# Nanobody mutations against an IS200/IS605 family transposase

Our target is an IS200/IS605 family transposase from Bacillota, possibly just one domain of it. Enzymes of this family help small mobile DNA elements move from one place in a genome to another. The binder is a nanobody. Every structure and every verdict on binding here comes out of a computer model; none has been measured at the bench.

Target sequence: MDGYKKNSHAVYDIKYHVVWVTKYRYKVLYGQIAISTKELIRQGCEAKGTTILQGSVGKEHIYLLLSCPPSLAPSKILQYLKERSSRLLQDQFPELKKKYWGQHLWAKGYFCASVGRVDEETIRNYIAKQSSEEKNETFRIEE

Starting nanobody: QVQLVESGGGLVQPGRSLRLSCAASGYTVSLNIMAWYRQAPGKQRELVASIFNDGTLEYADSVKGRFTISRDNGKNTVYLQMNSLKPEDTAVYYCNVLPDNYWGQGTQVTVSS

The predicted pose of the binder on its target:
């Protein structure tokens, strides 16, 4: 047993890179849909005690760098975010509901890795492609 | 240097099979989301298949049951096995990696009657 268990208040958050995509990679996350998607994800992260350190809403994918309490599995946070946003976005935007036949908005799979276990070059290249104006926002919508 | 290099395209008769390969360098295929897309003349690029780093698979409805995505981590290569090919499968096929959203050069598949 390491000293962290004996000093339970000395634990700290864990950082994760996460990516998930729209089912079929349809480019549906634009305009008001993208704005609502961003806000729903922000609200969901706040409700679960997680912090978005960096993130973007692409037309067919979501990228987040999350800071999570060690007691909260990133898979549970992703499940919550995906299920909630799929339901609420399809309720708000009938064109999404039609395009997905009332089915899930998001593909089942996702990418998730703790900092230091991800392909660092892949992540750095993605971040480096952002415009300088977008670099001033922690959670942004891609053009 | 990072690259995705597609190969294995060609001209085939309907009902035949092809296997496409996407050799990656600078990316570890098991640590990224890998996908095959295709673009027919005059059409938008569309998803064909994805393999996620956890092994989860996704297919476009038009190819389910005929196409299989797989990877060989030892060769750092992603494959698309295309069976029962149809003229509507004619397209340039591209390999893609996320999160970087990088694209290969593409390989032409032509299914002619």
């Amino acid at each position: 047993m390491d000293g962290y268990k004996k000093n339970s208040h000395a634990v700290y958050d864990i950082k994760y890179h996460v990516v998930w995509v729209t089912k079929y990679r349809y480019k549906v996350l634009y305009g008001q849909i993208a704005i609502s998607t961003k806000e729903l994800i922000r609200q969901g992260c706040e409700a679960k005690g997680t912090t978005i350190l960096q993130g973007s809403v692409g037309k067919e994918h979501i990228y987040l760098l999350l800071s999570c309490p060690p007691s909260l599995a990133p898979s549970k946070i992703l499940q919550y975010l995906k299920e909630r946003s799929s339901r609420l976005l399809q309720d708000q935007f009938p064109e999404l509901k039609k395009k997905y036949w009332g089915q899930h908005l998001w593909a089942k799979g996702y990418f998730c890795a703790s900092v230091g276990r991800v392909d660092e070059e892949t992540i750095r290249n993605y971040i480096a492609k952002q415009s300088s104006e977008e670099k001033n926002e922690t959670f942004r919508i891609e053009e | 240097q990072v690259q995705l290099v597609e190969s294995g395209g060609g001209l085939v008769q309907p009902g035949r099979s092809l296997r496409l390969s996407c050799a990656a360098s600078g990316y570890t295929v098991s640590l990224n989301i890998m996908a095959w897309y295709r673009q027919a003349p005059g059409k938008q690029r569309e998803l064909v298949a994805s393999i996620f780093n956890d092994g989860t698979l996704e297919y476009a409805d038009s190819v389910k049951g005929r196409f299989t995505i797989s990877r060989d981590n030892g060769k750092n290569t992603v494959y698309l096995q295309m069976n029962s090919l149809k003229p509507e499968d004619t397209a340039v096929y591209y390999c893609n990696v996320l999160p970087d959203n990088y694209w290969g050069q593409g390989t032409q598949v032509t299914v002619s009657s």

Residues are numbered sequentially along each chain, so the nanobody numbers follow no antibody scheme.

The starting nanobody sits on a mixed surface. Target strand residues Val19, Val21 and Phe111 offer a greasy face. Beside them, loops carry Tyr24, Arg25, Ala107 and Gly109. The binder's CDR1 lies near Phe111 and Asp119, CDR2 covers Val21 and the loops, and CDR3 reaches Val19, Phe111, Thr122 and Ile123. Framework residues Tyr37 and Leu47 hold on around Arg25. This is our first working design, and we change it one residue at a time.

## Ile33Asp

We begin in CDR1, where the binder's Ile33 rests against the target's Phe111. The mutation swaps a greasy side chain for a charged one. The mutant is predicted to bind far worse, so the working design stays. The model finds no placement it trusts, which leaves no new contacts to read. A likely reason is that a negative charge is a poor partner for an aromatic ring.

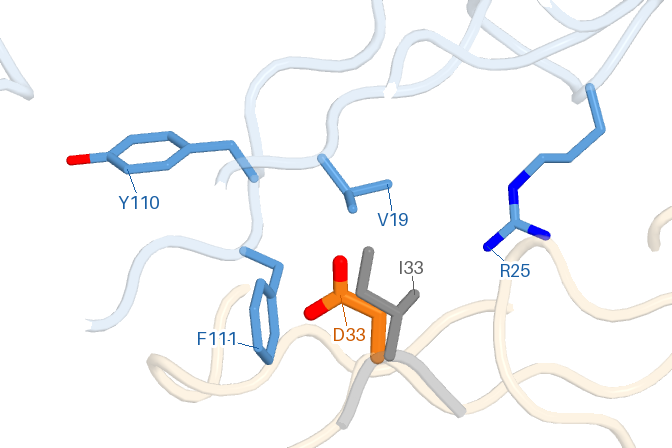
Ile33Asp laid onto the earlier design's pose, with the old side chain gray, the new one orange, and target residues Val19, Arg25, Tyr110 and Phe111 blue. Here and below, any dashes link polar atoms that lie close in one sampled model; the description keeps to bonds found in a majority of the models.

## Pro99Met

Now CDR3. The binder's Pro99 touches Val19, Phe111 and Ile123 on the target, and the mutation puts a longer, flexible side chain there. By the score, this mutant is far inferior to the working design, which we keep. Again the pose is unreliable. Methionine is still nonpolar, so lost greasiness is not the obvious culprit; its extra length and flexibility may be.

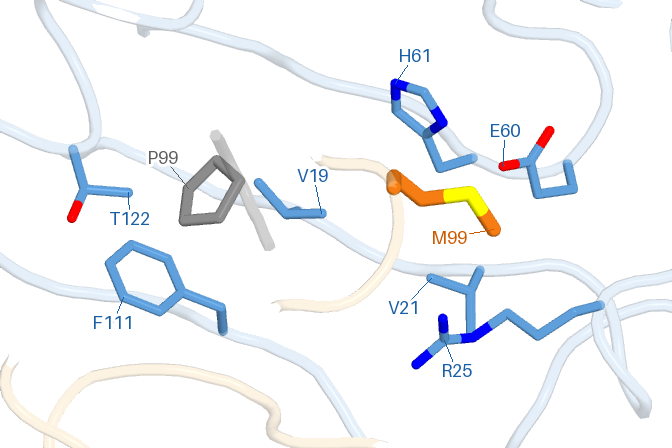
Pro99Met laid onto the earlier design's pose, with target residues Val19, Val21, Arg25, Glu60, His61, Phe111 and Thr122.

## Leu98Ile

Next door, the binder's Leu98 makes only glancing contact with the target's Val21 and Arg25. Isoleucine has the same number of atoms, branched differently. The mutant is computed to be far less favorable, and the working design is unchanged. The model offers no dependable arrangement of the complex, and such slight starting contacts do not explain so large a drop.

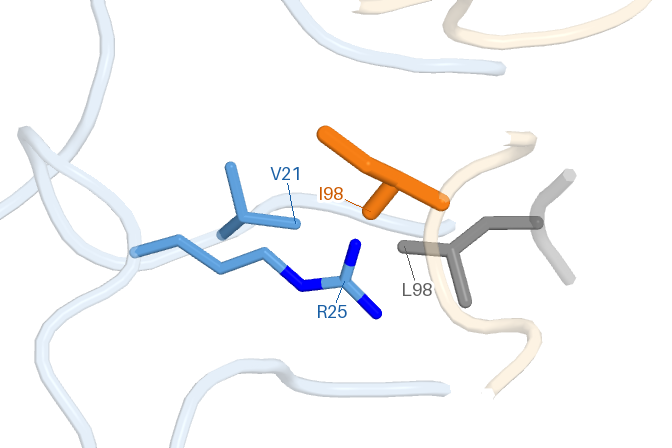
Close-up of Leu98Ile with target residues Val21 and Arg25.

## Ile33Leu

Back to position 33 and its contact with the target's Phe111, this time with a milder mutation: one greasy side chain for another of equal size. This is expected to be a much weaker binder than the working design, which carries on. No pose can be relied on here either. Charge cannot be the reason this time, so the shape of the side chain may matter as well.

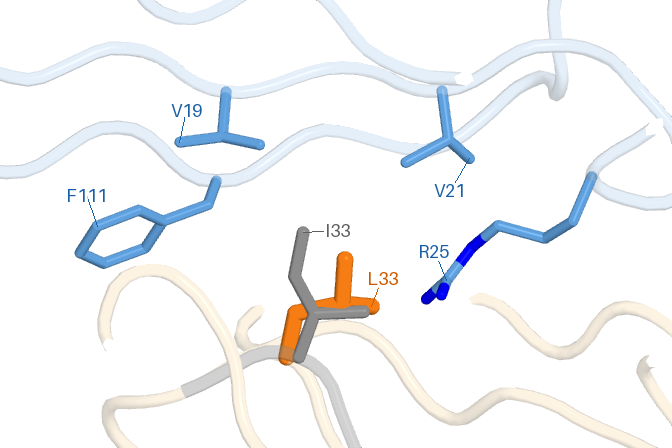
Close-up of Ile33Leu with target residues Val19, Val21, Arg25 and Phe111.

## Phe52Ile

In CDR2, the binder's Phe52 lies over the target's Val21, Ala107 and Gly109. The mutation keeps the position greasy but removes the ring. It is predicted to diminish binding greatly, and we return to the working design. The model cannot place this mutant with confidence. Isoleucine is smaller and probably covers less of this surface.

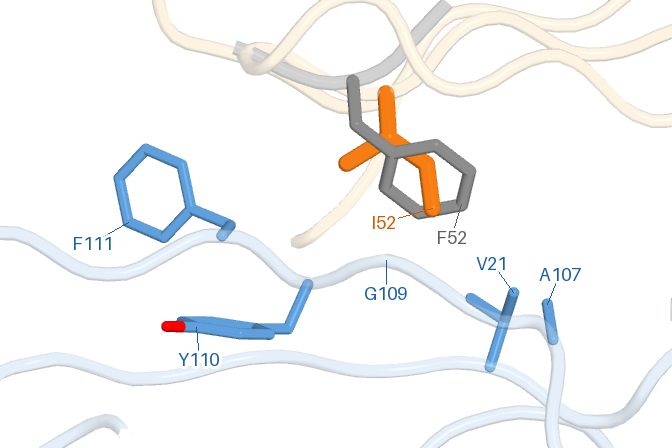
Close-up of Phe52Ile with target residues Val21, Ala107, Gly109, Tyr110 and Phe111.

## Phe52Met

Methionine at the same position is longer than isoleucine, but it too lacks the ring that meets Val21, Ala107 and Gly109. The mutant comes out far inferior by the score, and the working design stands. Its pose is not credible enough to describe. Taken with isoleucine, this suggests that a nonpolar side chain without a ring is not enough.

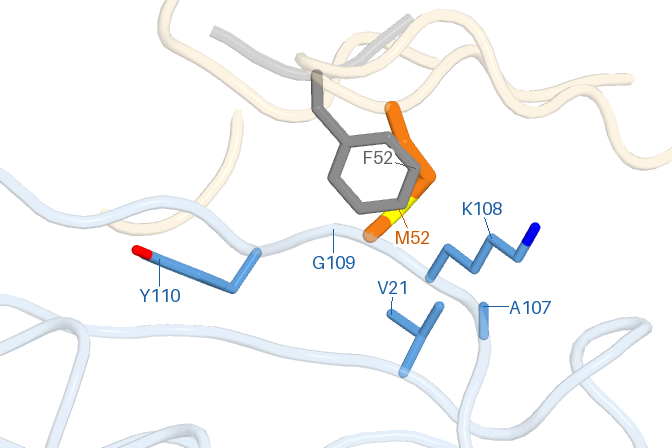
Close-up of Phe52Met with target residues Val21, Ala107, Lys108, Gly109 and Tyr110.

## Ser50Arg

The binder's Ser50, in CDR2, hydrogen-bonds to Arg25 of the target. The mutation replaces a small polar residue with a large, positively charged one. Binding is predicted to be far worse, so serine remains in the working design. The model gives no firm placement. The simplest inference is that two arginines, with like charges, repel each other.

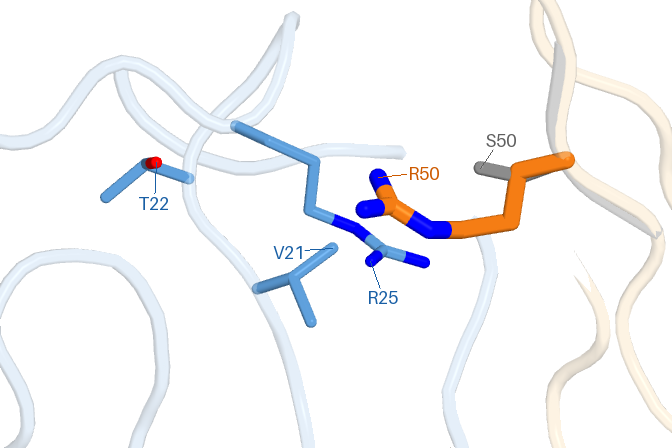
Ser50Arg laid onto the earlier design's pose, with target residues Val21, Thr22 and Arg25.

## Phe52Tyr

Suppose we keep the ring at position 52 and add only a hydroxyl group. The old phenylalanine, remember, covers Val21, Ala107 and Gly109 on the target. This mutant, too, is computed to be much less favorable than the working design, which we retain. There is no reliable pose. The ring is still present, so the added polar group is the likely problem in a largely nonpolar spot.

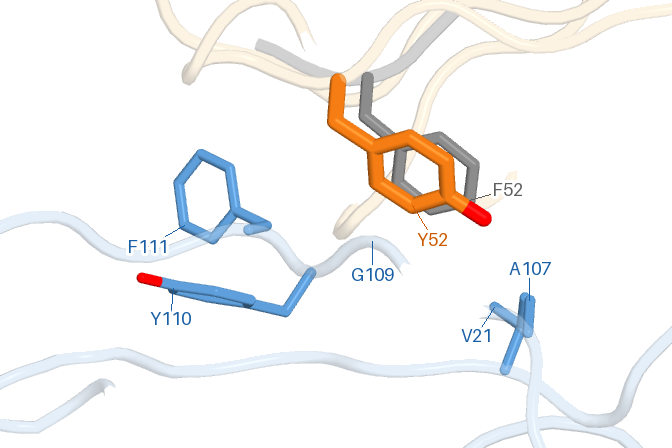
Close-up of Phe52Tyr with target residues Val21, Ala107, Gly109, Tyr110 and Phe111.

## Ile33Tyr

The third mutation at position 33 places an aromatic ring where isoleucine meets the target's Phe111. The mutant is expected to be a far weaker binder, and the working design does not change. Once more the model commits to no pose. Tyrosine is bulkier than isoleucine and also polar at its tip, and either feature could be at fault.

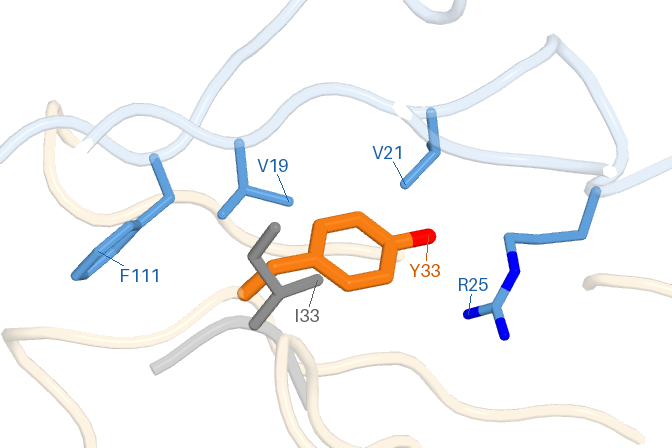
Close-up of Ile33Tyr with target residues Val19, Val21, Arg25 and Phe111.

## Asn32Tyr

One residue earlier, the binder's Asn32 hydrogen-bonds to Asp119 of the target. The mutation trades this small polar side chain for a large aromatic one. It is predicted to boost binding by a wide margin, and the mutant becomes the new working design. Tyr32 gives up the bond to Asp119 and lies against Phe111 instead. In CDR3, the backbones of Pro99 and Asp100 both gain hydrogen bonds to the target's Tyr126. Contact between two aromatic residues probably helps, though the CDR3 changes may contribute too.

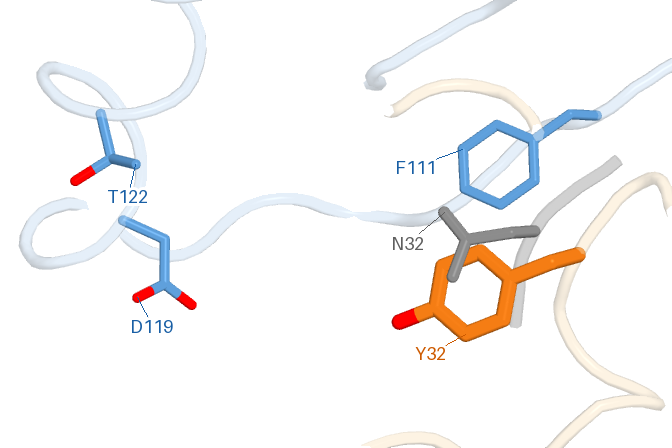
Close-up of Asn32Tyr with target residues Phe111, Asp119 and Thr122.

## Thr56Ser

With Tyr32 in place, we turn to the edge of CDR2, where the binder's Thr56 contacts Lys108 and Gly109 of the target. Serine is the same residue less a methyl group. By the score the two are about level, so the mutation is not carried forward. Ser56 only grazes Gly109. The missing methyl plausibly accounts for the thinner contact, which seems to matter little here.

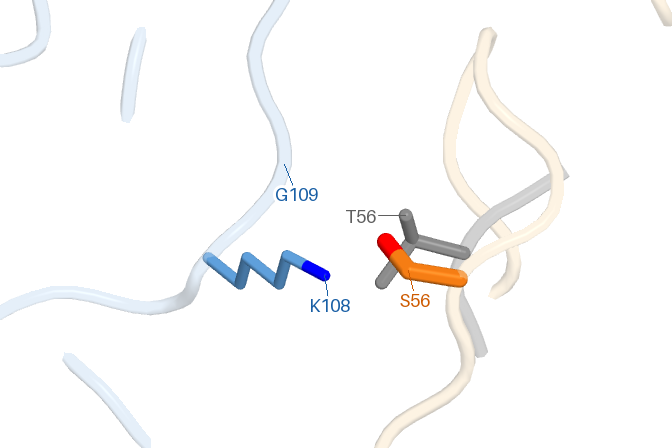
Close-up of Thr56Ser with target residues Lys108 and Gly109.

## Pro99Glu

In the current working design, the binder's Pro99 touches His17, Val19 and Phe111, and its backbone hydrogen-bonds to the target's Tyr126. The mutation brings in a negative charge. The mutant is predicted to bind far worse, and proline stays. No trustworthy pose emerges. A charged side chain probably sits badly against Val19 and Phe111.

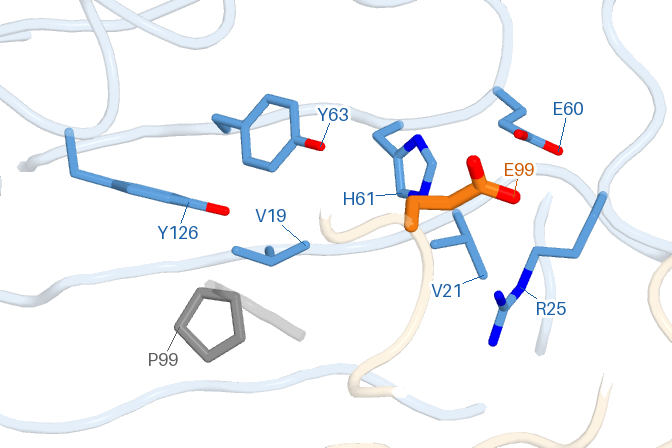
Pro99Glu laid onto the earlier design's pose, with target residues Val19, Val21, Arg25, Glu60, His61, Tyr63 and Tyr126.

## Glu58Gln

The binder's Glu58, at the far end of CDR2, now lies against the target's Ala107, with Lys23 and Lys108 in the neighborhood. Glutamine is nearly the same size but carries no charge. This mutant is computed to be far less favorable, so the working design keeps its glutamate. Its placement is too uncertain to interpret. Since size barely changes, losing a negative charge near the lysines is the likeliest cause.

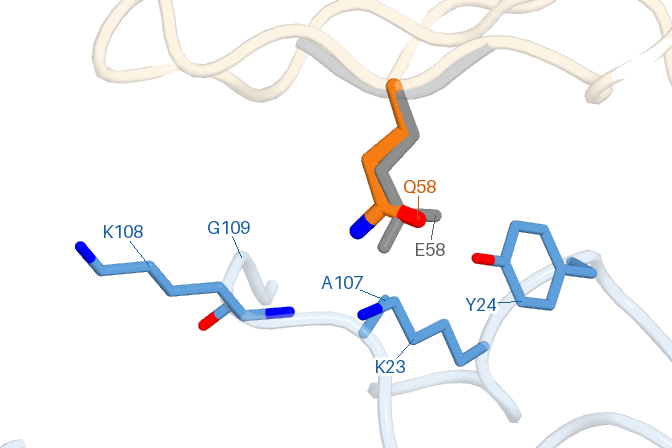
Glu58Gln laid onto the earlier design's pose, with target residues Lys23, Tyr24, Ala107, Lys108 and Gly109.

## Phe52Met, with Tyr32 present

We have seen this mutation before, but its surroundings have changed. The binder's Phe52 now covers Val21, Gly109 and Tyr110 of the target. The methionine mutant is again far inferior by the score, and phenylalanine is retained. This time there are contacts to read: Met52 touches only Gly109, and the binder's Ser50 loses its hydrogen bond to Arg25. Without the ring, the side chain appears to cover too little.

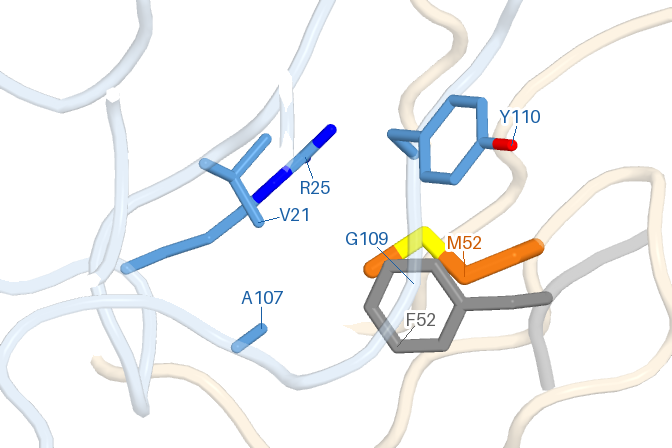
Close-up of Phe52Met with target residues Val21, Arg25, Ala107, Gly109 and Tyr110.

## Asp100Pro

In CDR3, the binder's Asp100 meets the target through its backbone, which hydrogen-bonds to Tyr126. The mutation replaces a charged side chain with a compact nonpolar one. The mutant is expected to be a stronger binder, by a clear step, and becomes the working design. The backbone at position 100 now bonds to Tyr63 and Gln130, while Leu98 gains contact with Val19 and Tyr63. There are losses too: Ser50's bond to Arg25, Thr56's contact with Gly109 and Pro99's with His17. Removing the charge may suit this part of the surface, but with so many contacts shifting, that remains tentative.

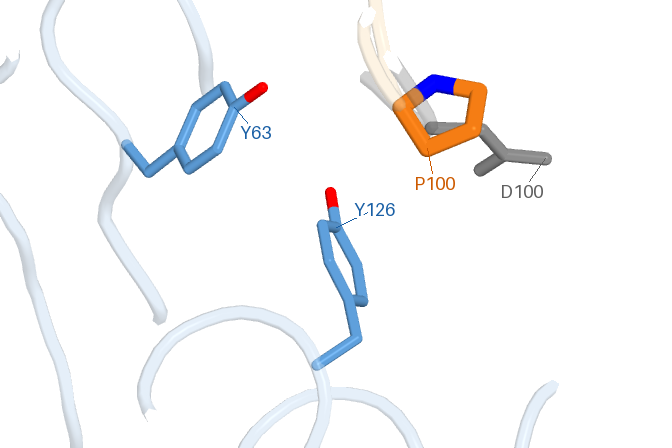
Close-up of Asp100Pro with target residues Tyr63 and Tyr126.

## Phe52Ile, with Tyr32 and Pro100 present

Isoleucine also returns at position 52, where the binder's phenylalanine now covers Val21, Ala107 and Gly109. The mutant is predicted to diminish binding severely, and the working design is kept. Ile52 holds on to Gly109 alone, and the neighboring Ile33 loses its contact with the target's Tyr110. As with methionine, a side chain without the ring seems to leave the surface poorly covered.

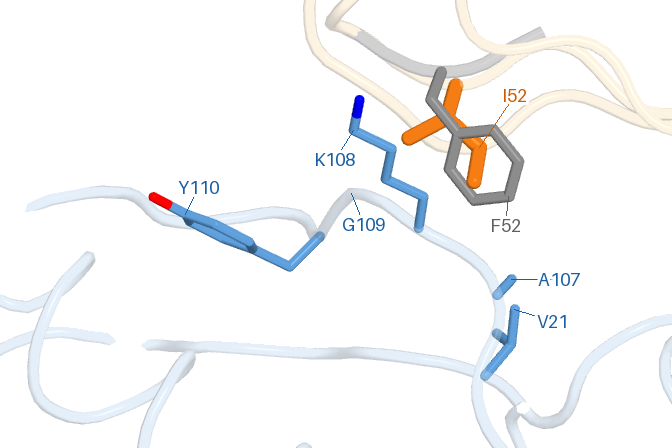
Close-up of Phe52Ile with target residues Val21, Ala107, Lys108, Gly109 and Tyr110.

## Ile33Phe

The binder's Ile33 now touches both Tyr110 and Phe111 of the target. Phenylalanine is greasy and aromatic, without tyrosine's hydroxyl. Even so, the mutant is computed to be far less favorable, and isoleucine stays. The model again fails to settle on a pose. Polarity cannot explain this result, so bulk is the more likely difficulty.

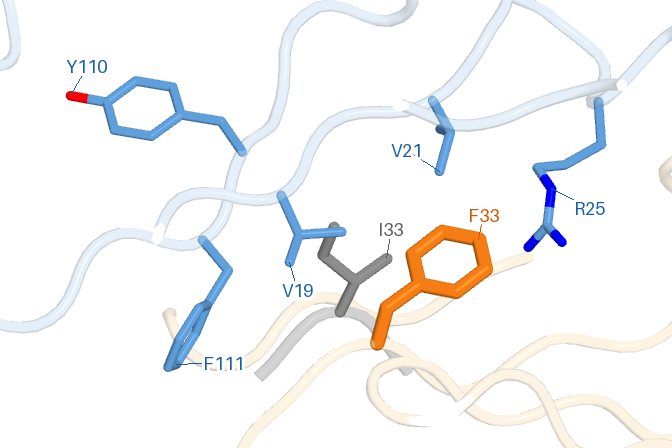
Close-up of Ile33Phe with target residues Val19, Val21, Arg25, Tyr110 and Phe111.

## Asn53Gln

Beside Phe52, the binder's Asn53 just grazes the target's Tyr110. The mutation keeps the same amide group and lengthens the side chain. The mutant is superior by the score, a clear gain though not a huge one, and it replaces the working design. Gln53 hydrogen-bonds to the backbone of Cys112, and Thr56 regains its contact with Lys108. The extra length probably lets the amide reach a partner that asparagine misses.

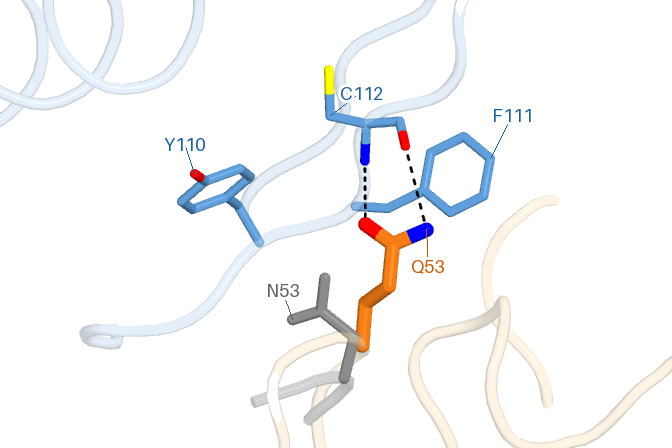
Close-up of Asn53Gln with target residues Tyr110, Phe111 and Cys112.

## The final design

The best design overall carries Asn32Tyr, Asp100Pro and Asn53Gln. It is predicted to bind far better than the starting nanobody, and the model is confident of its interface.

Final nanobody: QVQLVESGGGLVQPGRSLRLSCAASGYTVSLYIMAWYRQAPGKQRELVASIFQDGTLEYADSVKGRFTISRDNGKNTVYLQMNSLKPEDTAVYYCNVLPPNYWGQGTQVTVSS

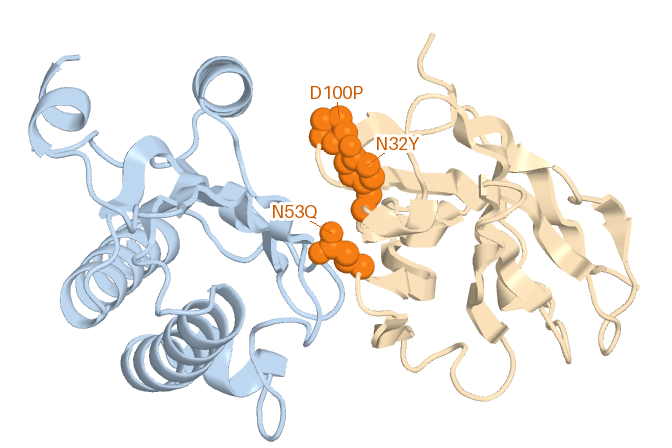
The whole final complex, with the target pale blue, the binder pale orange, and the side chains that differ from the start shown as orange spheres.

## What this target wants from a binder

The predictions favor a snug, mostly nonpolar center. Around the target's Phe111, they favor an aromatic side chain at binder position 32 and isoleucine itself at 33, where aspartate, leucine, tyrosine and phenylalanine all do far worse. Position 52 wants phenylalanine over Val21 and the 107–110 loop: isoleucine and methionine fail in two backgrounds each, and tyrosine fails in the one tried.

In CDR3, proline is favored at 99 over methionine and glutamate, and at 100 over aspartate. Leucine at 98 is favored over isoleucine, for reasons the contacts leave open.

Polar groups belong at the rim. There the predictions favor glutamine at 53, long enough to reach the backbone of Cys112, and a negative charge at 58, near the lysines. Position 56 is tolerant, at least of serine. Around the target's Arg25, avoid adding positive charge at position 50. Tyr37 and Asn101 also hydrogen-bond to Arg25 in the final model, but neither was varied, so their importance is untested.

Above all, avoid charge against Phe111, and do not assume that a similar greasy side chain will substitute for the one already there.